Researcher: What is the target, and what are we starting from?

Modeller: It is a LysR-family transcriptional regulator from Microbacterium, possibly just one domain of it. Proteins of this family typically bind DNA and control transcription. The binder is an antibody Fv, with residues numbered sequentially along each chain.

Target: MPITLSTLQTFVAVVEHGSVIGASRACGYSPAAVSRQMSSLSLSLGVTLFVPQGRSIRPSEKALLLAARARVLLQEAESFDAYARALPGRLDDEGR
Starting design: VH: QVQLQQSGAELVKPGASVKLSCKASGYTSKVYYINWVRQRPEQGLEWIGWILTGDGLTQYNEKFKGKATLTTDTSSSTAYMQLSRLTSEDSAVYFCARGPPLIIALYWGQGTLVTVSA VL: DIVMTQSPATLSVTPGDRVSLSCRASQSVSDYLHWYQQKSHESPRLLIKYADQLLSGIPSRFSGSGSGSDFTLSINSVEPEDVGVYYCQNDRLVPVTFGAGTKLELK

Predicted complex (target, then binder):
């Protein structure tokens, strides 16, 4: 299964906020959708990404390694978008 | 319990290099970010970059590429920053900082003063 | 780079005052905005993460609000120990950037 940038964004948000609810707020997905994305990602990679910690969650060590790379990849994707938008001769609002 | 101990002050001449250290103590995960931040007089805080312990991945502020080199020694729980080709503009206090789990700087070292003087 | 603009540069206060410190980002940082306090000759200290989440051990007189590009740090009753410089930090995009700081001083 291909991993999408959207799933990586959600994953990084969960790691950074330490909670599904915090990531839900940051990404604009429901908590249920965030949980489903994380379960699907964990299954796809064959890696446990999060473990319970009291009323919250914490990332596993493998999740921290993966999040670091995901963050770099996401920042490169934003750089690509910025580069494309700065190219001369961009199409106007009517596609010309 | 988590503490970051930085190396002592440096007085160096223009053109020299210096290697600063940041030793982590306290039991924590083996994988964490160490961020480096510069504070020049009257200039506030500037992020230099981070290094991820565990595998040595780095990300730099483009302003500091070629100036700063971040490394780590996992056996001693020590992160290093080498500053090259120093000029008077590099005179500052340099902090290391660590947070759970990513860039947020919850724990700060005490800072290392670097003075570059002819 | 995201420019973080803090205002005012200096705020002179009397203990007991209610104060607000402003931080404006040049583009949206969502909630990836953090506040630090730095007292004279000390390292910065994290007060608030993600715009409005107060760290454990920080007095409840501190609070944060805002999202996107406009953020506020509030102190509802300033105490003499609150003297120092307050910095906001963006960590949504690289490079991580800080505001120039607001110096809080007693009259």
């Amino acid at each position: 299964m291909p991993i999408t940038l959207s799933t990586l964004q959600t994953f990084v948000a969960v790691v950074e906020h330490g909670s599904v609810i915090g990531a839900s707020r940051a990404c604009g997905y429901s908590p249920a959708a965030v949980s489903r994305q994380m379960s699907s990602l964990s299954l796809s990679l064959g890696v446990t990404l999060f473990v319970p910690q009291g009323r919250s969650i914490r990332p596993s060590e493998k999740a921290l390694l993966l999040a670091a790379r995901a963050r770099v990849l996401l920042q490169e994707a934003e750089s690509f978008d910025a580069y494309a938008r700065a190219l001369p001769g961009r199409l106007d609002d009517e596609g010309r | 319990q988590v503490q970051l101990q930085q190396s002592g002050a440096e007085l160096v001449k223009p053109g020299a290099s210096v290697k600063l250290s940041c030793k982590a103590s306290g039991y924590t995960s083996k994988v964490y970010y160490i961020n480096w931040v510069r504070q020049r007089p009257e200039q506030g805080l500037e992020w230099i970059g981070w290094i991820l312990t565990g595998d040595g991945l780095t990300q730099y502020n483009e302003k500091f590429k070629g100036k700063a080199t971040l490394t780590t020694d996992t056996s001693s729980s020590t992160a290093y920053m080498q500053l090259s080709r120093l000029t008077s503009e590099d005179s500052a206090v340099y902090f290391c900082a660590r947070g759970p789990p990513l860039i947020i700087a919850l724990y700060w070292g005490q800072g290392t003063l670097v003075t570059v003087s002819a | 780079d995201i420019v973080m603009t803090q205002s005012p540069a200096t705020l002179s206060v009397t203990p007991g005052d209610r104060v607000s410190l402003s931080c404006r980002a040049s583009q949206s940082v969502s909630d990836y905005l953090h506040w630090y306090q730095q007292k004279s000759h000390e390292s910065p200290r994290l007060l608030i993460k993600y715009a409005d989440q107060l760290l454990s051990g920080i007095p409840s007189r501190f609070s944060g609000s805002g999202s996107g590009s406009d953020f506020t740090l509030s102190i509802n009753s300033v105490e003499p120990e609150d003297v120092g410089v307050y910095y906001c930090q963006n960590d949504r995009l690289v490079p991580v950037t800080f505001g120039a700081g607001t110096k809080l001083e007693l009259k």

Researcher: What does the site look like?

Modeller: The patch of interest is mostly helical. V12, V15, L64, L65, A67, A68 and V72 make it greasy in places, while E16, E61, E78, R69 and R71 bring charge, and H17 and Q75 add polar spots. Where the starting antibody sits is not settled by the models. Both the complexes and the binding effects discussed here are computed, by scoring modelled interfaces, and nothing has been measured.

Researcher: The first mutant combines heavy-chain V31L in CDR-H1 with W50V and D55Y in CDR-H2. Is it going to bind the target worse?

Modeller: Yes, worse, by prediction. Neither version has a trustworthy placement, so the contacts can't explain it. The edits lengthen one greasy side chain, remove a large aromatic and swap a negative charge for a ring, and nothing separates their effects. The working design stays as the start.

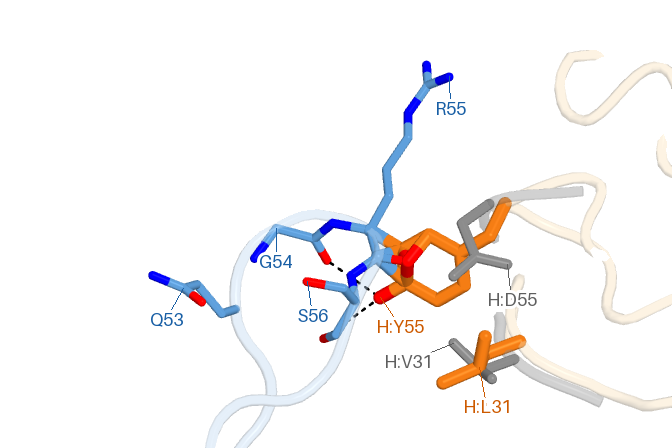
Heavy-chain V31L and D55Y near target Q53, G54, R55 and S56, with the old side chains gray, the new ones orange, the target's residues blue, and the old binder laid onto the new pose. Only one of the repeated predictions is pictured each time, with dashes for its possible hydrogen bonds; the discussion ignores those that don't recur across predictions.

Researcher: With heavy-chain D55V alone, is binding predicted to be tighter than in the working design?

Modeller: No; it is predicted to be weaker. This mutant isolates position 55, and the plain chemical change is the loss of a negative charge, a likely reason on a target rich in arginine. With no dependable pose, the partner can't be named. D55 remains.

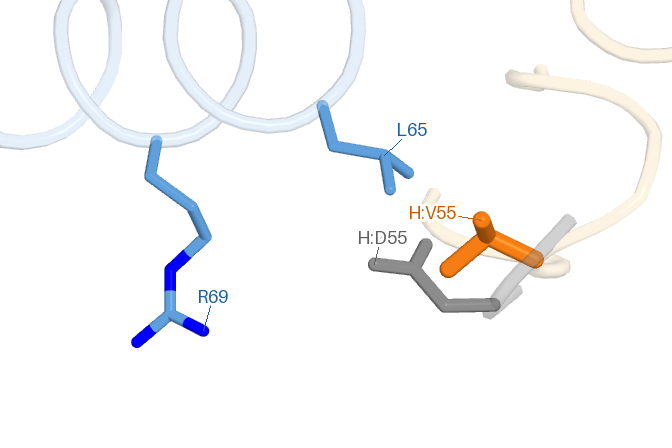
Heavy-chain D55V with target L65 and R69.

Researcher: Next come heavy-chain Y33E in CDR-H1 and L52I in CDR-H2, with light-chain S30L in CDR-L1 and Y50F in CDR-L2. Which direction does predicted binding move?

Modeller: Downward. The interface is still unresolved on both sides of the comparison, so the cause is open. Y33E is the most drastic change, putting a negative charge where an aromatic was, but four edits moved together and none can be blamed. All four are dropped.

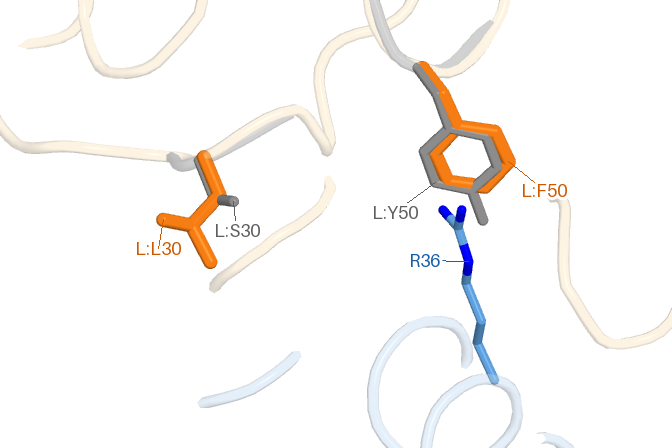
Light-chain S30L and Y50F with target R36, the old binder laid onto the new pose.

Researcher: Evaluate heavy-chain D55L and I103L, the latter in CDR-H3, together with light-chain L93M in CDR-L3: better binder, worse or equivalent?

Modeller: Worse binder, according to the prediction. I103L and L93M are mild swaps between greasy side chains, whereas D55L again removes the negative charge. That may matter, but the mutant doesn't isolate it, and no reliable contacts help. The working design is still the start.

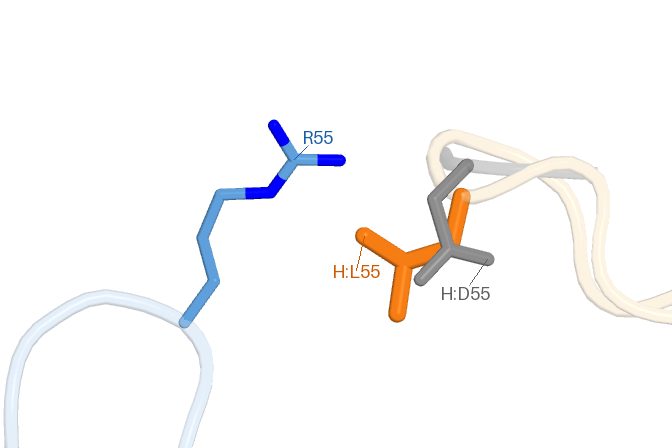
Heavy-chain D55L with target R55, the old binder laid onto the new pose.

Researcher: Would light-chain V96Y, in CDR-L3, be a step backward?

Modeller: No, a large step forward in predicted binding. V96 had no placement to trust; Y96 comes with a well-defined interface, in which it hydrogen-bonds to the target's R71. The likely reason is the broad aromatic ring that valine lacks, though this edit alone can't say how much the hydrogen bond adds. Y96 is carried forward.

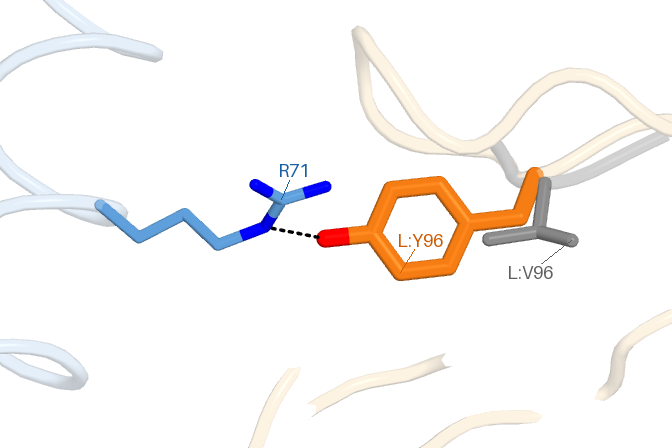
Light-chain V96Y with target R71.

Researcher: Now heavy-chain L57N in CDR-H2, heavy-chain L102Q in CDR-H3 and light-chain Y96S. Does this set improve the predicted affinity?

Modeller: No, predicted affinity drops sharply. In the working design, L57 rests against A68 and R69, L102 covers V15 and E16, and Y96 bonds to R71. The mutant has no clear placement at all. Together the edits trade two greasy side chains and an aromatic for smaller or more polar ones, which probably costs contact surface, but the shares can't be divided. None is kept.

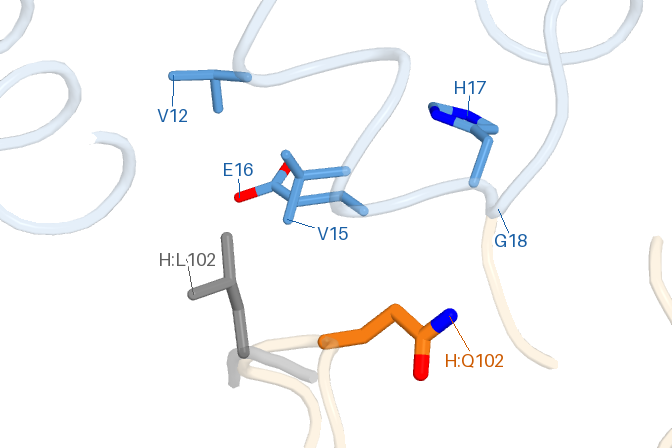
Heavy-chain L102Q with target V12, V15, E16, H17 and G18, the variant laid onto the earlier design's pose.

Researcher: Is the light-chain L93D mutant going to bind the target worse?

Modeller: Yes, worse, by prediction. L93 lies along the target's E78; D93 puts a second negative charge beside it, and repulsion is the likely reason. Heavy-chain Q59 and light-chain Y96 gain hydrogen bonds to Q75, but Q59 leaves V72, light-chain Y32 leaves H17, and the backbone of light-chain V94 lets go of Q75. L93 stays.

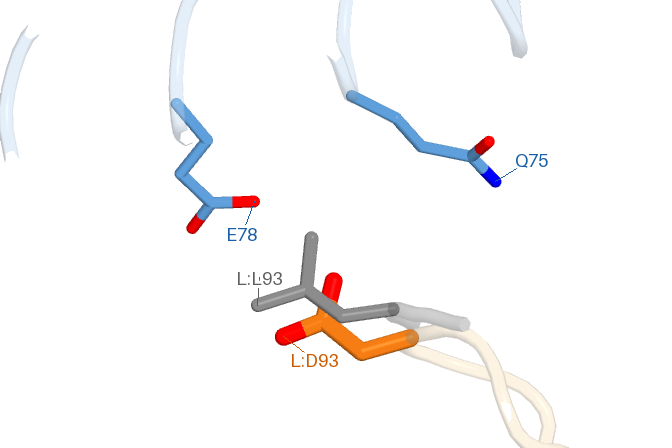
Light-chain L93D with target Q75 and E78.

Researcher: With heavy-chain V31N, D55E and P101V, from CDR-H1, H2 and H3 in turn, is predicted binding tighter than in the working design?

Modeller: No; it is predicted to be far weaker. V31 nestles against E61, L64 and L65, D55 forms a salt bridge with R69, and P101 touches V15. None of these contacts can be relied on in the mutant. D55E keeps the charge but lengthens the side chain, while V31N puts a polar group among leucines. Either could hurt, and the set doesn't tell them apart. All three revert.

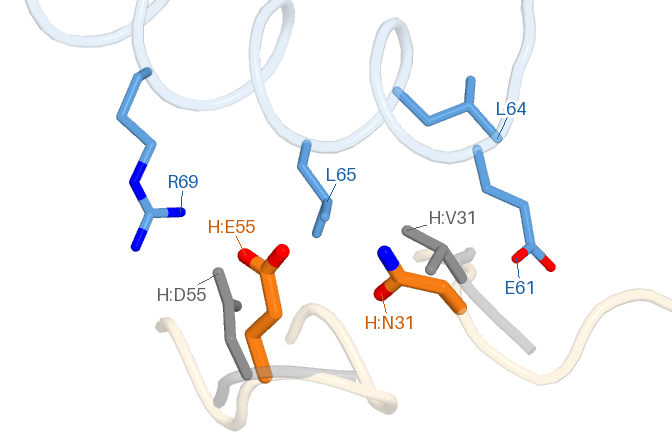
Heavy-chain V31N and D55E with target E61, L64, L65 and R69, the variant laid onto the earlier design's pose.

Researcher: Light-chain Y96E would set a negative charge near R71. Which direction does predicted binding move?

Modeller: Downward, and a long way. Y96's hydrogen bond to R71 goes, and E96 has no settled position. Opposite charge looks attractive on paper, but it evidently doesn't make up for what tyrosine gives, probably its aromatic bulk. Y96 stays.

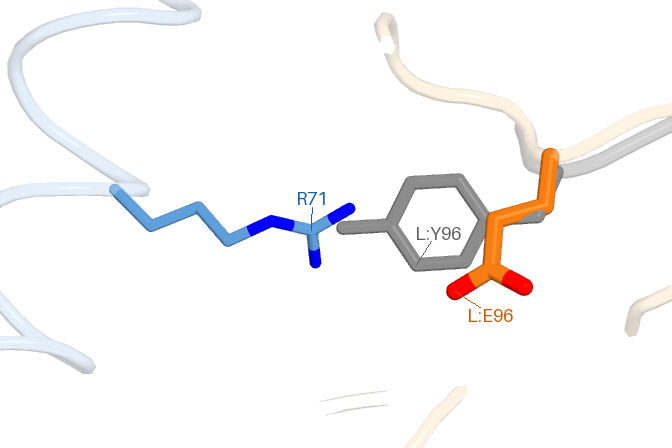
Light-chain Y96E with target R71.

Researcher: Evaluate heavy-chain L57Y: better binder, worse or equivalent?

Modeller: Equivalent, as predicted. L57 covers A68 and R69; Y57 covers both and reaches V72, likely because it is also large and partly greasy. Q59 and light-chain Y96 gain hydrogen bonds to Q75, while Q59 loses V72, L102 loses V15 and light-chain V94 loses its backbone bond to Q75. With no clear gain, L57 is retained.

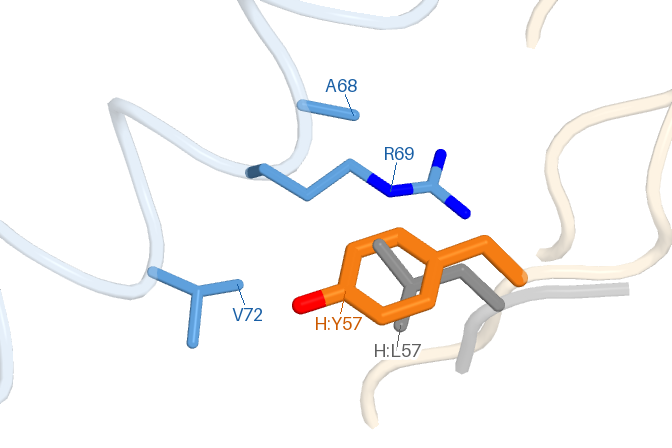
Heavy-chain L57Y with target A68, R69 and V72.

Researcher: Would heavy-chain K30T, L52Y and L102S, plus light-chain L55E, be a step backward?

Modeller: Yes, predicted binding worsens greatly. K30 holds E61 through its backbone, L52 sits on L65, and L102 covers V15 and E16; light-chain L55 has no lasting contact. The mutant's pose is unreliable. The larger tyrosine may crowd the spot by L65, but four edits came together, so that is only a suspicion. None is adopted.

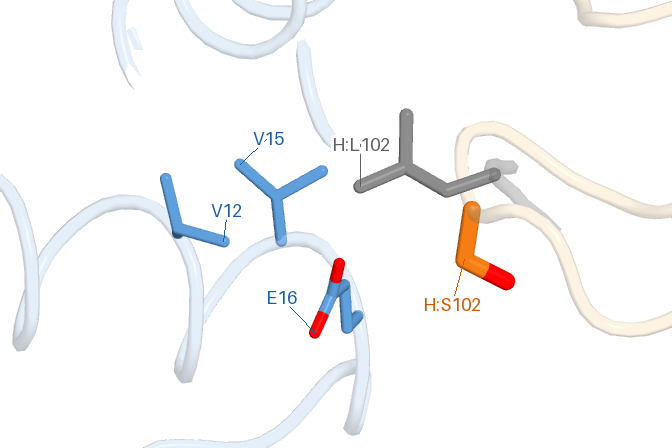
Heavy-chain L102S with target V12, V15 and E16, the variant laid onto the earlier design's pose.

Researcher: Does combining heavy-chain K30T with P100Y and I103P, both in CDR-H3, improve the predicted affinity?

Modeller: Yes, it improves by a large margin. T30 still hydrogen-bonds to E61, Y100 now lies against L64 where P100 had no stable partner, and P103 keeps I103's contact with R71. D55 also reaches L65, and Q59 and light-chain Y96 bond to Q75. In exchange, light-chain D31 and Y32 lose H17, and Y32 loses its bond to E16. The added aromatic surface at 100 is a plausible reason, though the three edits aren't separated. All three join the working design.

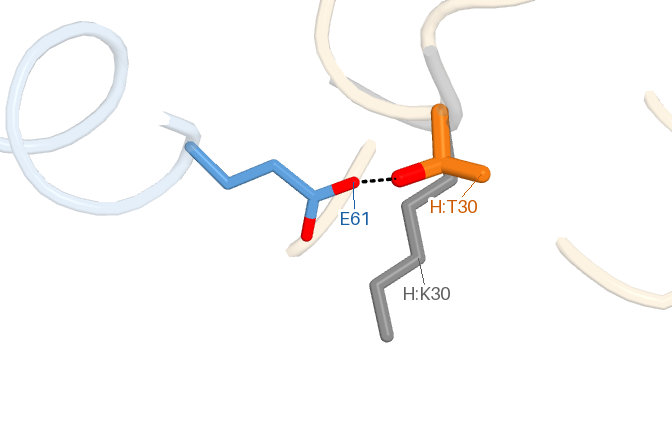
Heavy-chain K30T with target E61.

Researcher: Is the mutant with heavy-chain L102S, I104V and L106A, all in CDR-H3, and light-chain D52S in CDR-L2 going to bind the target worse?

Modeller: No, better, by prediction. L102 touches V12, V15 and E16; S102 keeps only E16, perhaps a fair match for a small polar side chain. The other three positions have no lasting contact before or after. Nearby, P101 meets E16, while light-chain Y50 shifts from E16 to H17 and Q53 bonds to H17. Q59 and light-chain Y96 lose their bonds to Q75. These shifts don't clearly explain the gain, and no edit earns it alone. All four are carried forward.

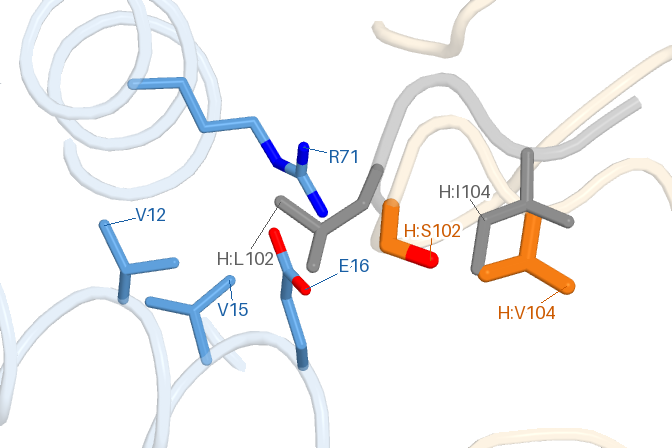
Heavy-chain L102S and I104V with target V12, V15, E16 and R71.

Researcher: With heavy-chain L52Y, Y100F and S102Y, is predicted binding tighter than in the working design?

Modeller: No; it is predicted to be much weaker. L52 rests on L65 and A68, Y100 on L64, and S102 on E16, and the mutant has no dependable version of any of these. Two of the edits add considerable bulk, which may not fit, but the trio can't be untangled. The working design is unchanged.

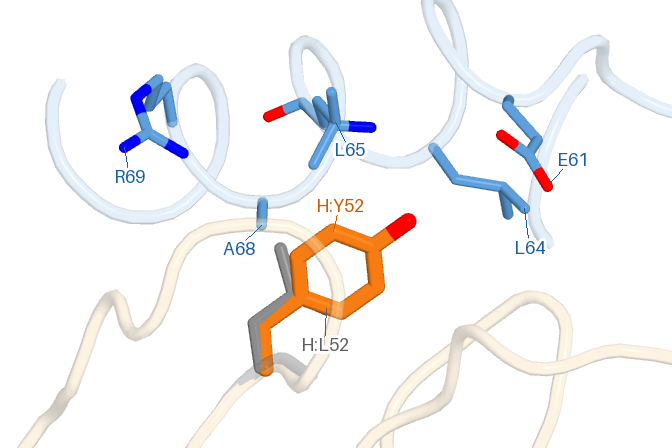
Heavy-chain L52Y with target E61, L64, L65, A68 and R69, the variant laid onto the earlier design's pose.

Researcher: Light-chain Y50F, this time alone: which direction does predicted binding move?

Modeller: Nowhere; it stays flat. Y50 hydrogen-bonds to E16 and leans on H17. F50 loses that bond but lies against both, so the ring probably does most of the work. Light-chain D31 gains a bond to H17 as Q53 loses one, and L93 loses Q75. Y50 stays.

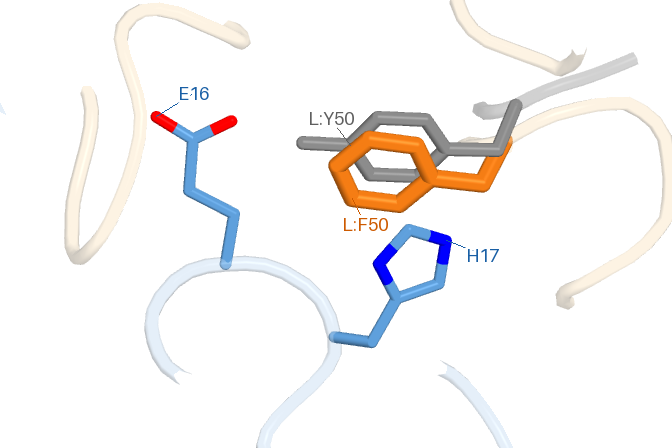
Light-chain Y50F with target E16 and H17.

Researcher: Evaluate heavy-chain S29A, in CDR-H1: better binder, worse or equivalent?

Modeller: Equivalent, as predicted. S29 only grazes L64, and A29 has no lasting contact, so there was little to lose. Light-chain L93 also drops its contact with Q75. S29 is kept.

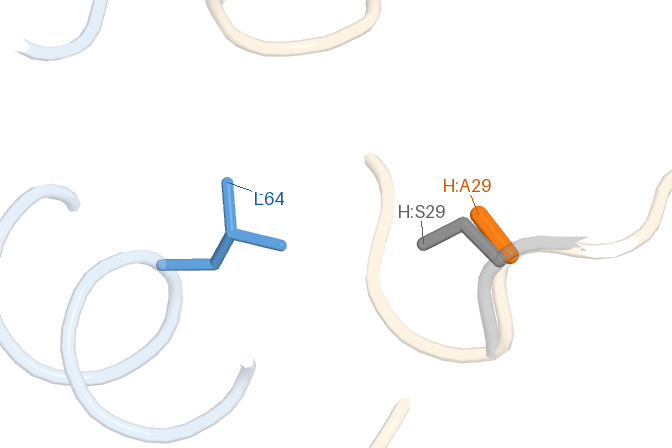
Heavy-chain S29A with target L64.

Researcher: Would light-chain Y96F be a step backward?

Modeller: No, predicted binding more or less stands still. Y96's hydrogen bond to R71 gives way to a light touch on R71 and Q75, while heavy-chain Q59 gains a bond to Q75. The aromatic ring seems to matter more than the hydroxyl. Y96 is retained.

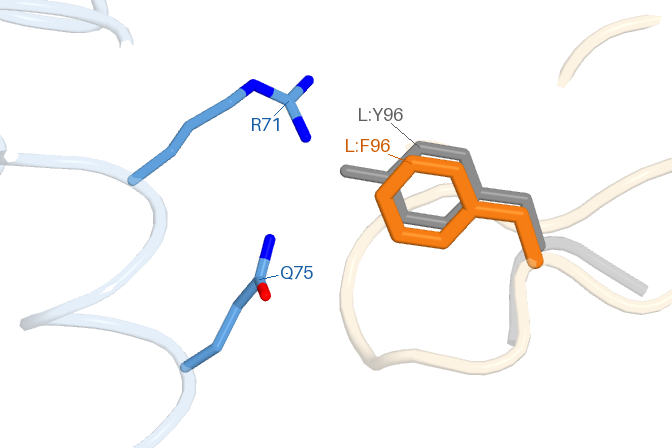
Light-chain Y96F with target R71 and Q75.

Researcher: Which design ends up best, then?

Modeller: The one carrying heavy-chain K30T, P100Y, L102S, I103P, I104V and L106A with light-chain V96Y and D52S. It is predicted to bind far better than the start.

Final design: VH: QVQLQQSGAELVKPGASVKLSCKASGYTSTVYYINWVRQRPEQGLEWIGWILTGDGLTQYNEKFKGKATLTTDTSSSTAYMQLSRLTSEDSAVYFCARGYPSPVAAYWGQGTLVTVSA VL: DIVMTQSPATLSVTPGDRVSLSCRASQSVSDYLHWYQQKSHESPRLLIKYASQLLSGIPSRFSGSGSGSDFTLSINSVEPEDVGVYYCQNDRLVPYTFGAGTKLELK

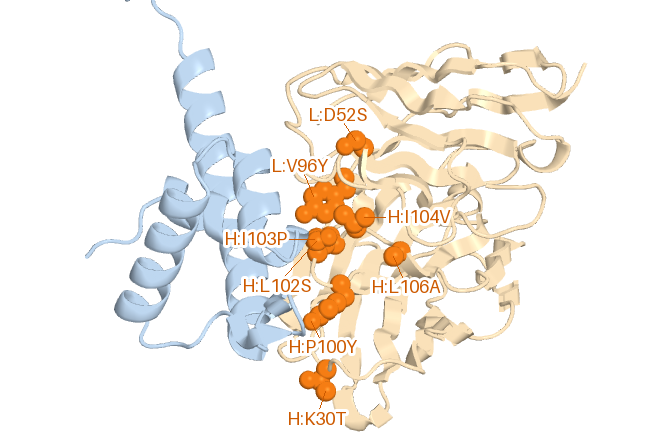
The whole final complex, target pale blue and binder pale orange, with the side chains that differ from the start as orange spheres.

Researcher: What does this target want from a binder?

Modeller: The predictions favor an aromatic at light-chain 96, beside R71: tyrosine and phenylalanine score alike, while valine and glutamate fall far behind. Light-chain 50, near E16 and H17, also accepts either aromatic. At light-chain 93, a greasy side chain suits the spot by E78, and a negative charge should be avoided.

On the heavy chain, keep aspartate at 55, where it pairs with R69; valine alone is predicted to weaken binding, and the other replacements failed in company. Position 57 wants a large, at least partly greasy side chain over A68 and R69, either leucine or tyrosine. Leucine at 52 and valine at 31 fit the greasy ground around L65, though their replacements were only tried in groups. Tyrosine at 100, against L64, and serine at 102, by E16, arrived in winning sets, so their own worth is unproven. Position 29 matters little. Light-chain D91 and R92, which form salt bridges with R71 and E78, look worth keeping, though neither was varied.